# Fitting a nanobody to a Thiotrichaceae prolyl isomerase

A surface that mixes oily and acidic side chains poses a chemical problem: a binder must cover the hydrophobic groups without stranding charges away from water. The site explored here, on a peptidyl-prolyl cis-trans isomerase from Thiotrichaceae, had just that mixture.

The target sequence: MHRTIQNNSQIRWRYRLLLANGELFEANENEQGDTLHLGQDEIHPNLESVLPGLSEGEEVRFLISAEEAFGARDSDAIQTLSLSGFPGNQTPQPDQIISFTLPSGQEVPGHIMAVSADSVTVDFNHPLAGHNIVLEVEILEILE

The starting nanobody: EVQLVESGGGLVQAGGSLRLSCVASGIYWYFGRNAWYRQPPGNERDWVATIGELFNSYADSVKGRFTVSRDNAKNTLYLQMNSLEPEDTATYYCWDFETGIWGQGTLVTVSS

Predicted complex (target, then binder):
Amino acid sequence: MHRTIQNNSQIRWRYRLLLANGELFEANENEQGDTLHLGQDEIHPNLESVLPGLSEGEEVRFLISAEEAFGARDSDAIQTLSLSGFPGNQTPQPDQIISFTLPSGQEVPGHIMAVSADSVTVDFNHPLAGHNIVLEVEILEILE
Amino acid sequence: EVQLVESGGGLVQAGGSLRLSCVASGIYWYFGRNAWYRQPPGNERDWVATIGELFNSYADSVKGRFTVSRDNAKNTLYLQMNSLEPEDTATYYCWDFETGIWGQGTLVTVSS
Repeated sequence: MHRTIQNNSQIRWRYRLLLANGELFEANENEQGDTLHLGQDEIHPNLESVLPGLSEGEEVRFLISAEEAFGARDSDAIQTLSLSGFPGNQTPQPDQIISFTLPSGQEVPGHIMAVSADSVTVDFNHPLAGHNIVLEVEILEILE
Repeated sequence: EVQLVESGGGLVQAGGSLRLSCVASGIYWYFGRNAWYRQPPGNERDWVATIGELFNSYADSVKGRFTVSRDNAKNTLYLQMNSLEPEDTATYYCWDFETGIWGQGTLVTVSS
């Protein structure tokens, strides 16, 4: 029987999400595979679209552009802030991810890109924004 | 210092719903992987759900009834629990993969 994944299929699968440099960013929790119900917000929607049409037992490697994955980097989300706004005993360091409080009271994470004598460059983008990715997929079983 | 604080537990009738929260401080849960576990009375801690950047996964016993989510603005992990059953009675813990730190837990009791 030649079953393929449909838009609302239930499957058991394994996956690896890699950066273009080969660094592993995420993999499924269970080595024997995890159950995924397509169409139920269990998988990132931009990446869900590559699964329909795949068959049971299939192993596939997808090269996915940043725009089609987690989005392009927003240059407006890279900002230079004054060091005077940081607690006196907490000097930010490059590559740290720290919390920033907006005037609204909302807290957002920021990645410290650079620190100078009186300023800090902070990237507020999603960490995978702007990255081309590799998604490796193994379809273990099509359940429904 | 890294701390995880769960809340939202309580007594609920079977068939009911609860929403658990886990607020992190000293770390950022904007991205990466975080999880919920639960410990039924007299038993070991069992995995419930994991949230990731690509894929959210659930234990078979809760799939379709529980939903994991994050609120980046509040540095908070959530577990929406619907159609609760007496077997869901447990202390629920959040877990941070990067630091290996557990919260203190919040008790959920589901009465029949």

Structures and outcomes alike came from computational prediction, and none was measured. Each variant carried one substitution in the template, meaning the best design so far. Residues are numbered sequentially along each chain, without an antibody numbering scheme.

## Threonine in place of Tyr28

Tyr28, in the nanobody's CDR1 loop, lay against the target's Ile97 and Pro109. With threonine there, predicted binding improved over the starting design, and this variant became the template.

Threonine kept only the Ile97 contact, while the nanobody's Tyr30 traded target Pro109 for His111. A smaller side chain may have let the loop settle more comfortably.

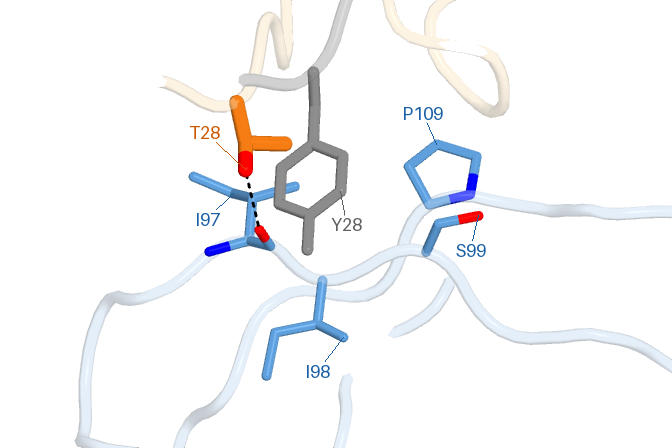
Threonine (orange) in place of Tyr28 (gray), with target residues Ile97, Ile98, Ser99 and Pro109 in blue. These views use one predicted model apiece and draw its polar contacts as dashes; only those that persist from model to model count as bonds in the text.

## Asparagine in place of Gly52

Gly52, in CDR2, only grazed the target's Glu26. Putting asparagine there lowered predicted affinity sharply.

The variant had no reliable modelled position on the target, leaving no contacts to interpret. Glycine fits spaces and backbone angles that other residues cannot, and either property may have mattered.

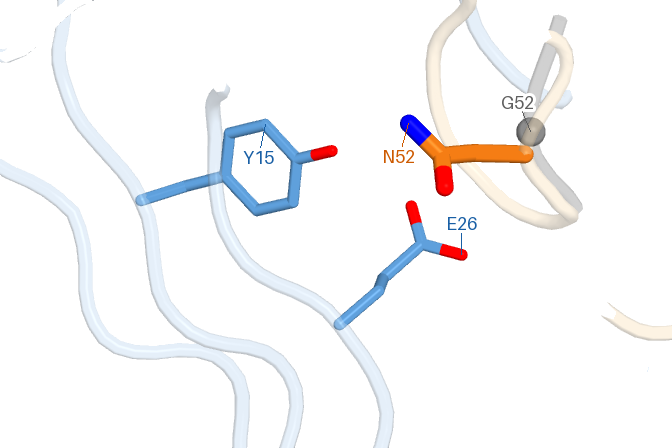
Asparagine in place of Gly52, with target Tyr15 and Glu26.

## Glutamine in place of Leu54

CDR2's Leu54 nestled among the target's Tyr15, Ile43 and Leu47, its backbone hydrogen-bonded to Glu26 and His44. Built into the template, glutamine greatly loosened modelled binding.

No dependable complex emerged. A polar amide in this hydrophobic recess would probably give up water without finding replacement partners.

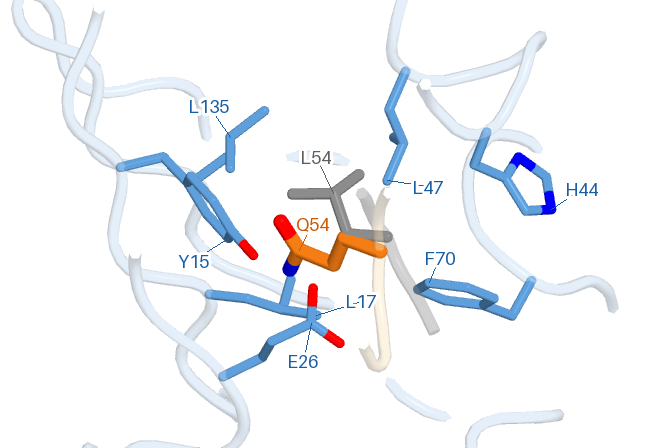
Glutamine in place of Leu54, overlaid on the template's pose, with target Tyr15, Leu17, His44 and Leu47.

## Lysine in place of Glu53

Glu53 of CDR2 rested on the target's Phe25 and hydrogen-bonded to His126, while its backbone bonded to Glu26. Lysine was a large loss for predicted binding.

Where this variant would sit was uncertain. Lysine reverses the charge and cannot accept a hydrogen bond as glutamate does, so it probably made a poor partner for the histidine.

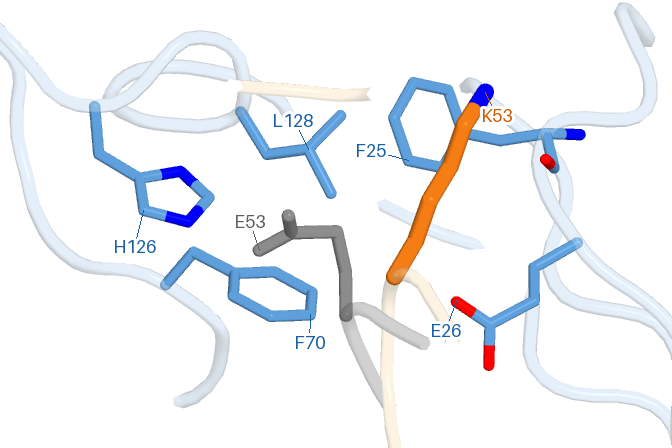
Lysine in place of Glu53, overlaid on the template's pose, with target Phe25, Glu26 and His126.

## Histidine in place of Ser57

Ser57, also in CDR2, touched the target's Asp34. With histidine, computed binding deteriorated severely relative to the template.

The predicted arrangement was too unreliable to reveal a cause, though a ring may have been too bulky for serine's space.

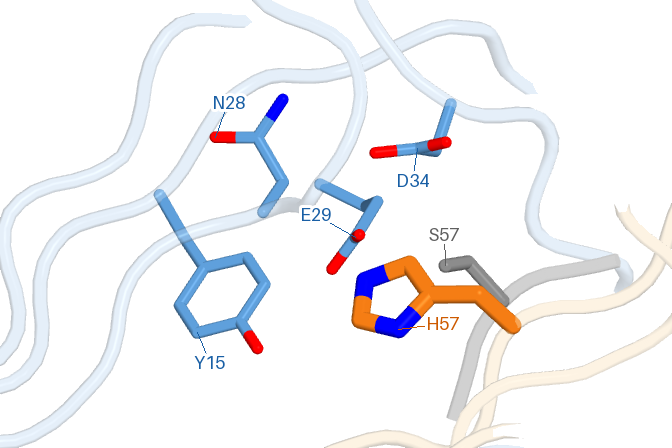
Histidine in place of Ser57, with target Tyr15, Asn28, Glu29 and Asp34.

## Methionine in place of Tyr30

CDR1's Tyr30 contacted the target's Ile97, His111 and Pro127. Methionine left predicted affinity about the same and was not carried forward.

It found no lasting hold on the target, but the nanobody's Trp29 picked up target Ile97 and Pro109. The neighbor may have compensated for the missing ring.

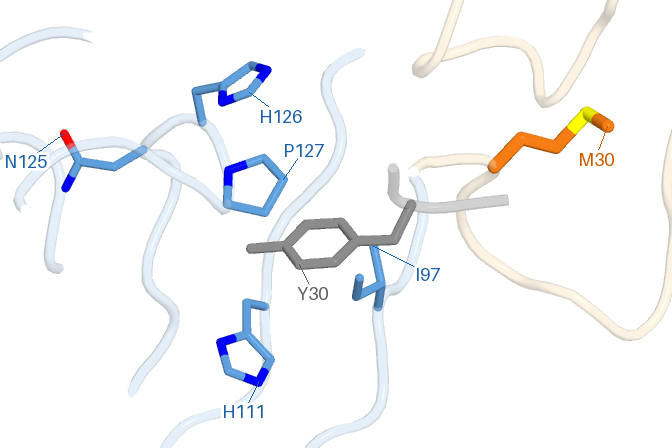
Methionine in place of Tyr30, with target Ile97, His111 and Pro127.

## Arginine in place of Phe55

Phe55 of CDR2 sat among the target's Trp13, Tyr15, Asp34, Leu36 and Glu42, with a backbone hydrogen bond to Glu26. Introducing arginine weakened modelled binding drastically.

The variant could not be placed with confidence. Although the nearby acids might seem to invite a positive charge, the aromatic and aliphatic walls probably needed a hydrophobic ring.

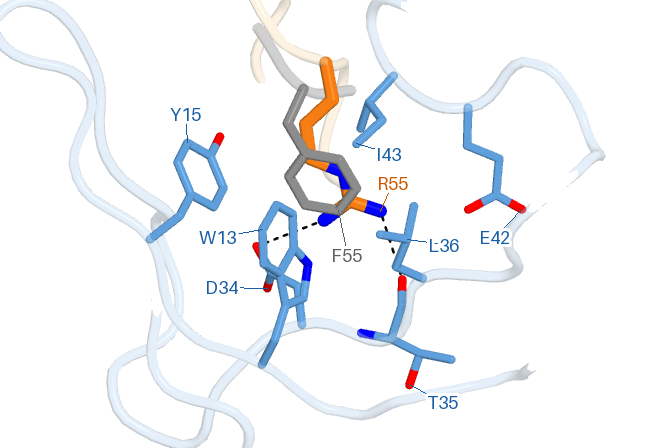
Arginine in place of Phe55, with target Trp13, Tyr15, Asp34, Leu36 and Glu42.

## Tyrosine in place of Leu54

The template's Leu54 still occupied the recess formed by target Tyr15, Ile43 and Leu47. Tyrosine there meant a heavy loss for computed binding.

No trustworthy binding geometry resulted. Together with glutamine, this suggested a need for both compactness and hydrophobicity, which a long ring with a polar tip would not meet.

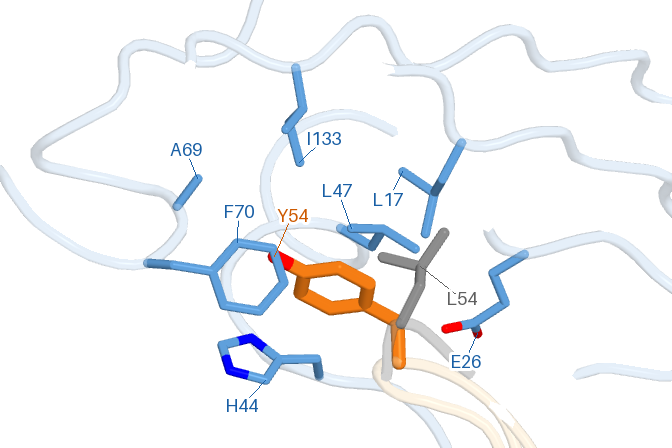
Tyrosine in place of Leu54, with target Leu17, His44, Leu47 and Phe70.

## Tryptophan in place of Phe55

This substitution enlarged the nanobody ring that lay beside target Trp13, Tyr15 and Leu36. Relative to the template, predicted binding deteriorated, though less than with arginine.

Tryptophan retained phenylalanine's contacts, reached the target's Thr35 and Ile43, and hydrogen-bonded to Glu42. Those additions did not explain the decline, but the larger ring may have strained the fit.

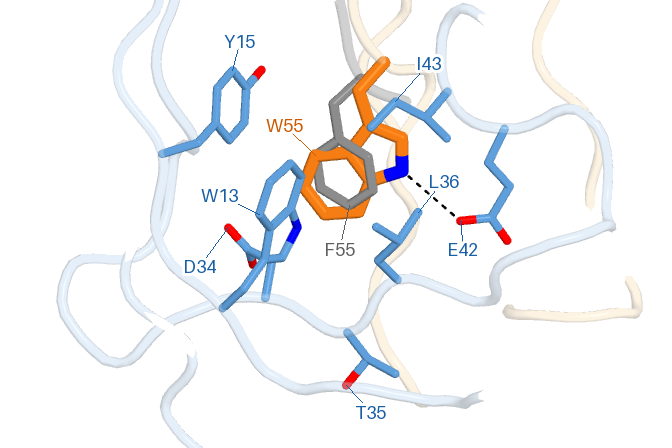
Tryptophan in place of Phe55, with target Trp13, Tyr15, Thr35, Glu42 and Ile43.

## Isoleucine in place of Trp29

In the template, CDR1's Trp29 had no consistent contact with the target. Isoleucine raised predicted affinity and joined Thr28 in the new template.

It did not engage the target steadily either. However, the nanobody's Arg33 gained a hydrogen bond to target Tyr15 and a salt bridge to Glu26, while its Thr28 and Tyr30 shed some packing. The benefit was probably indirect, through a rearranged loop.

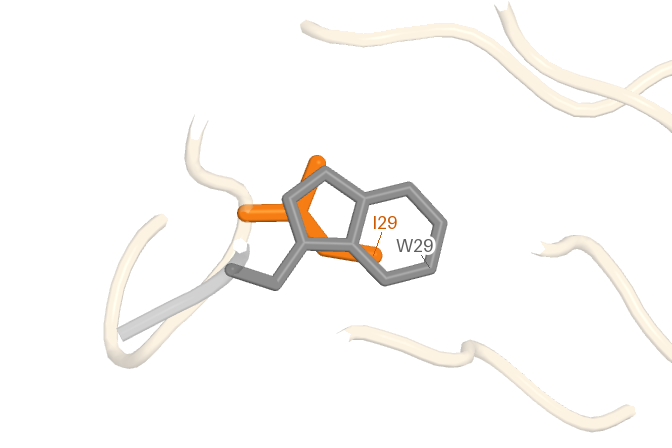
Isoleucine in place of Trp29, with no target residue near enough to draw.

## Tyrosine in place of Phe31

Phe31 of CDR1 now leaned on the target's Pro109, His126 and Pro127. Tyrosine was essentially neutral for predicted binding, so phenylalanine stayed.

The new ring touched the same residues, suggesting that its hydroxyl was tolerated but added little.

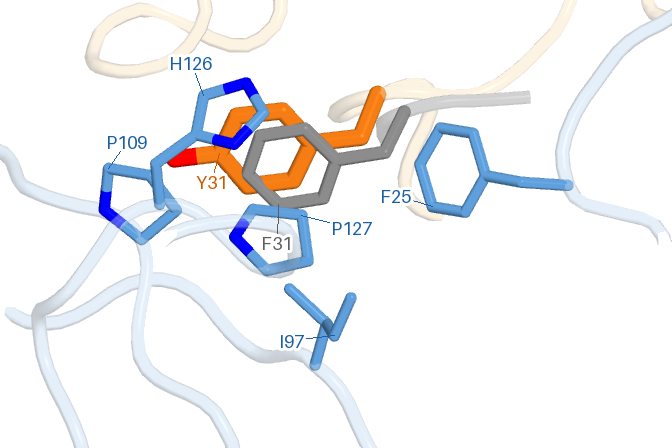
Tyrosine in place of Phe31, with target Pro109, His126 and Pro127.

## Isoleucine in place of Gly52

The nanobody's Gly52 still made only glancing contact with target Glu26. With isoleucine, modelled binding fell far below the template's.

No convincing complex was predicted. A branched side chain could have crowded this spot or distorted the backbone leading into the rest of CDR2.

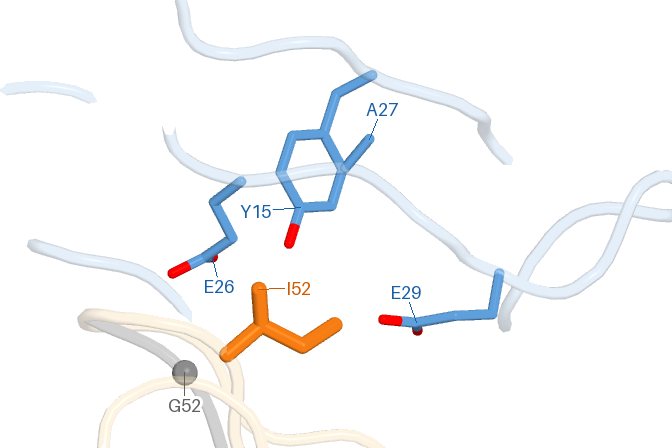
Isoleucine in place of Gly52, overlaid on the template's pose, with target Tyr15, Glu26, Ala27 and Glu29.

## Asparagine in place of Gly52, alongside Ile29

Asparagine again replaced the glycine beside target Glu26, now in the template containing Ile29. It lowered predicted affinity steeply.

The placement was once more uncertain. Since polar and hydrophobic replacements fared alike, the likely problem was having a side chain here at all.

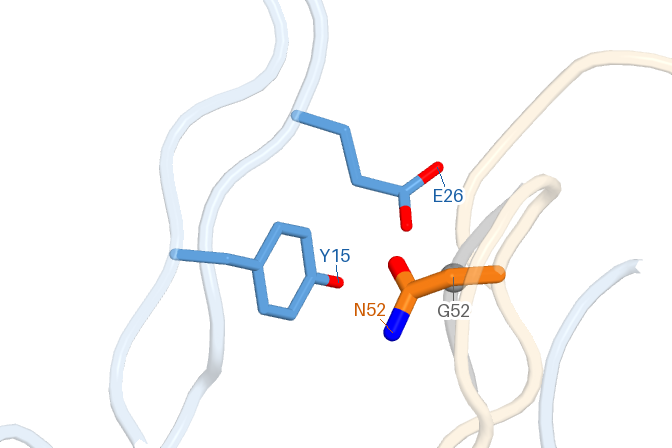
Asparagine in place of Gly52, shown with target Tyr15 and Glu26.

## Valine in place of Glu53

The template's Glu53 lay on target Phe25 and hydrogen-bonded to His126. Installed there, valine loosened computed binding greatly.

It kept the Phe25 contact and the backbone bond to target Glu26, and reached Phe70, but the His126 bond vanished. The nanobody's Arg33 also lost its recently gained bonds. As with lysine, the missing carboxylate was a plausible cause.

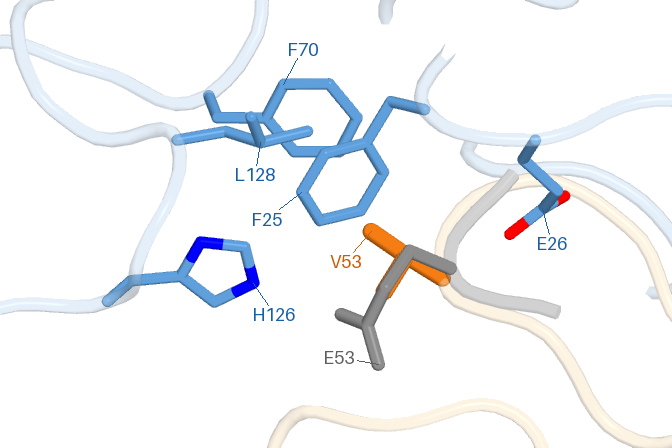
Valine in place of Glu53, with target Phe25, Glu26, Phe70 and His126.

## Phenylalanine in place of Tyr30

By now, the nanobody's Tyr30 rested against target Ile97 and Ile98. Phenylalanine was a loss for predicted binding.

The ring made no stable target contact, and the nanobody's Arg33 lost its hydrogen bond to target Tyr15 and its salt bridge to Glu26. Removing the hydroxyl may have shifted CDR1 unfavorably.

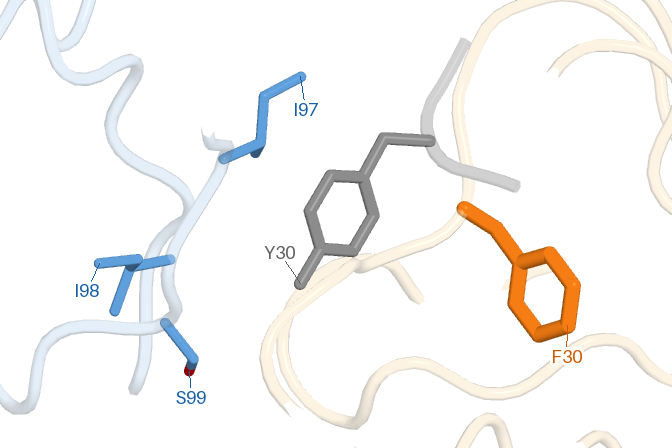
Phenylalanine in place of Tyr30, with target Ile97, Ile98 and Ser99.

## Alanine in place of Tyr30

Alanine removed the whole ring that had touched target Ile97 and Ile98. Relative to the template, predicted binding improved, and the substitution was kept.

Ala30 still reached Ile97. The nanobody's Phe31 gained contact with that residue too, and its framework Ala73 met target Pro109. Unlike the bulkier methionine and phenylalanine, alanine may have let these surfaces draw closer.

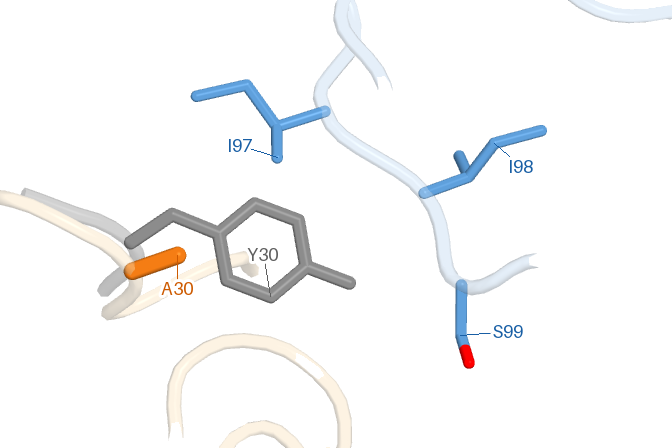
Alanine in place of Tyr30, with target Ile97, Ile98 and Ser99.

## What this target wants from a binder

The best design combined threonine in place of Tyr28, isoleucine in place of Trp29 and alanine in place of Tyr30. Its predicted binding was far better than the starting nanobody's, although confidence in the modelled interface was only moderate.

Its sequence: EVQLVESGGGLVQAGGSLRLSCVASGITIAFGRNAWYRQPPGNERDWVATIGELFNSYADSVKGRFTVSRDNAKNTLYLQMNSLEPEDTATYYCWDFETGIWGQGTLVTVSS

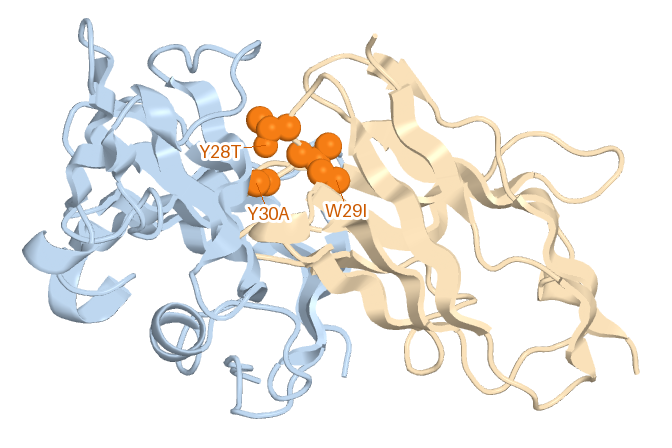
The final complex, with the target pale blue, the nanobody pale orange and the substituted side chains as orange spheres.

The predictions favored an intact CDR2 as the core of the interface: glycine at 52, glutamate at 53 to bond with target His126, leucine at 54 for the hydrophobic recess, and phenylalanine at 55 against target Trp13 and Tyr15. Backbone hydrogen bonds to the target's Glu26, Glu42 and His44 held this stretch in the model, and serine suited nanobody position 57 better than histidine.

In CDR1, they favored smaller side chains at 28 through 30, accepted either phenylalanine or tyrosine at 31 against the target's prolines, and placed Arg33 beside target Tyr15, Glu26 and Glu29. They argued against adding bulk in CDR2, putting polar or charged groups at its hydrophobic positions, or removing its carboxylate, even when the replacement offered new contacts.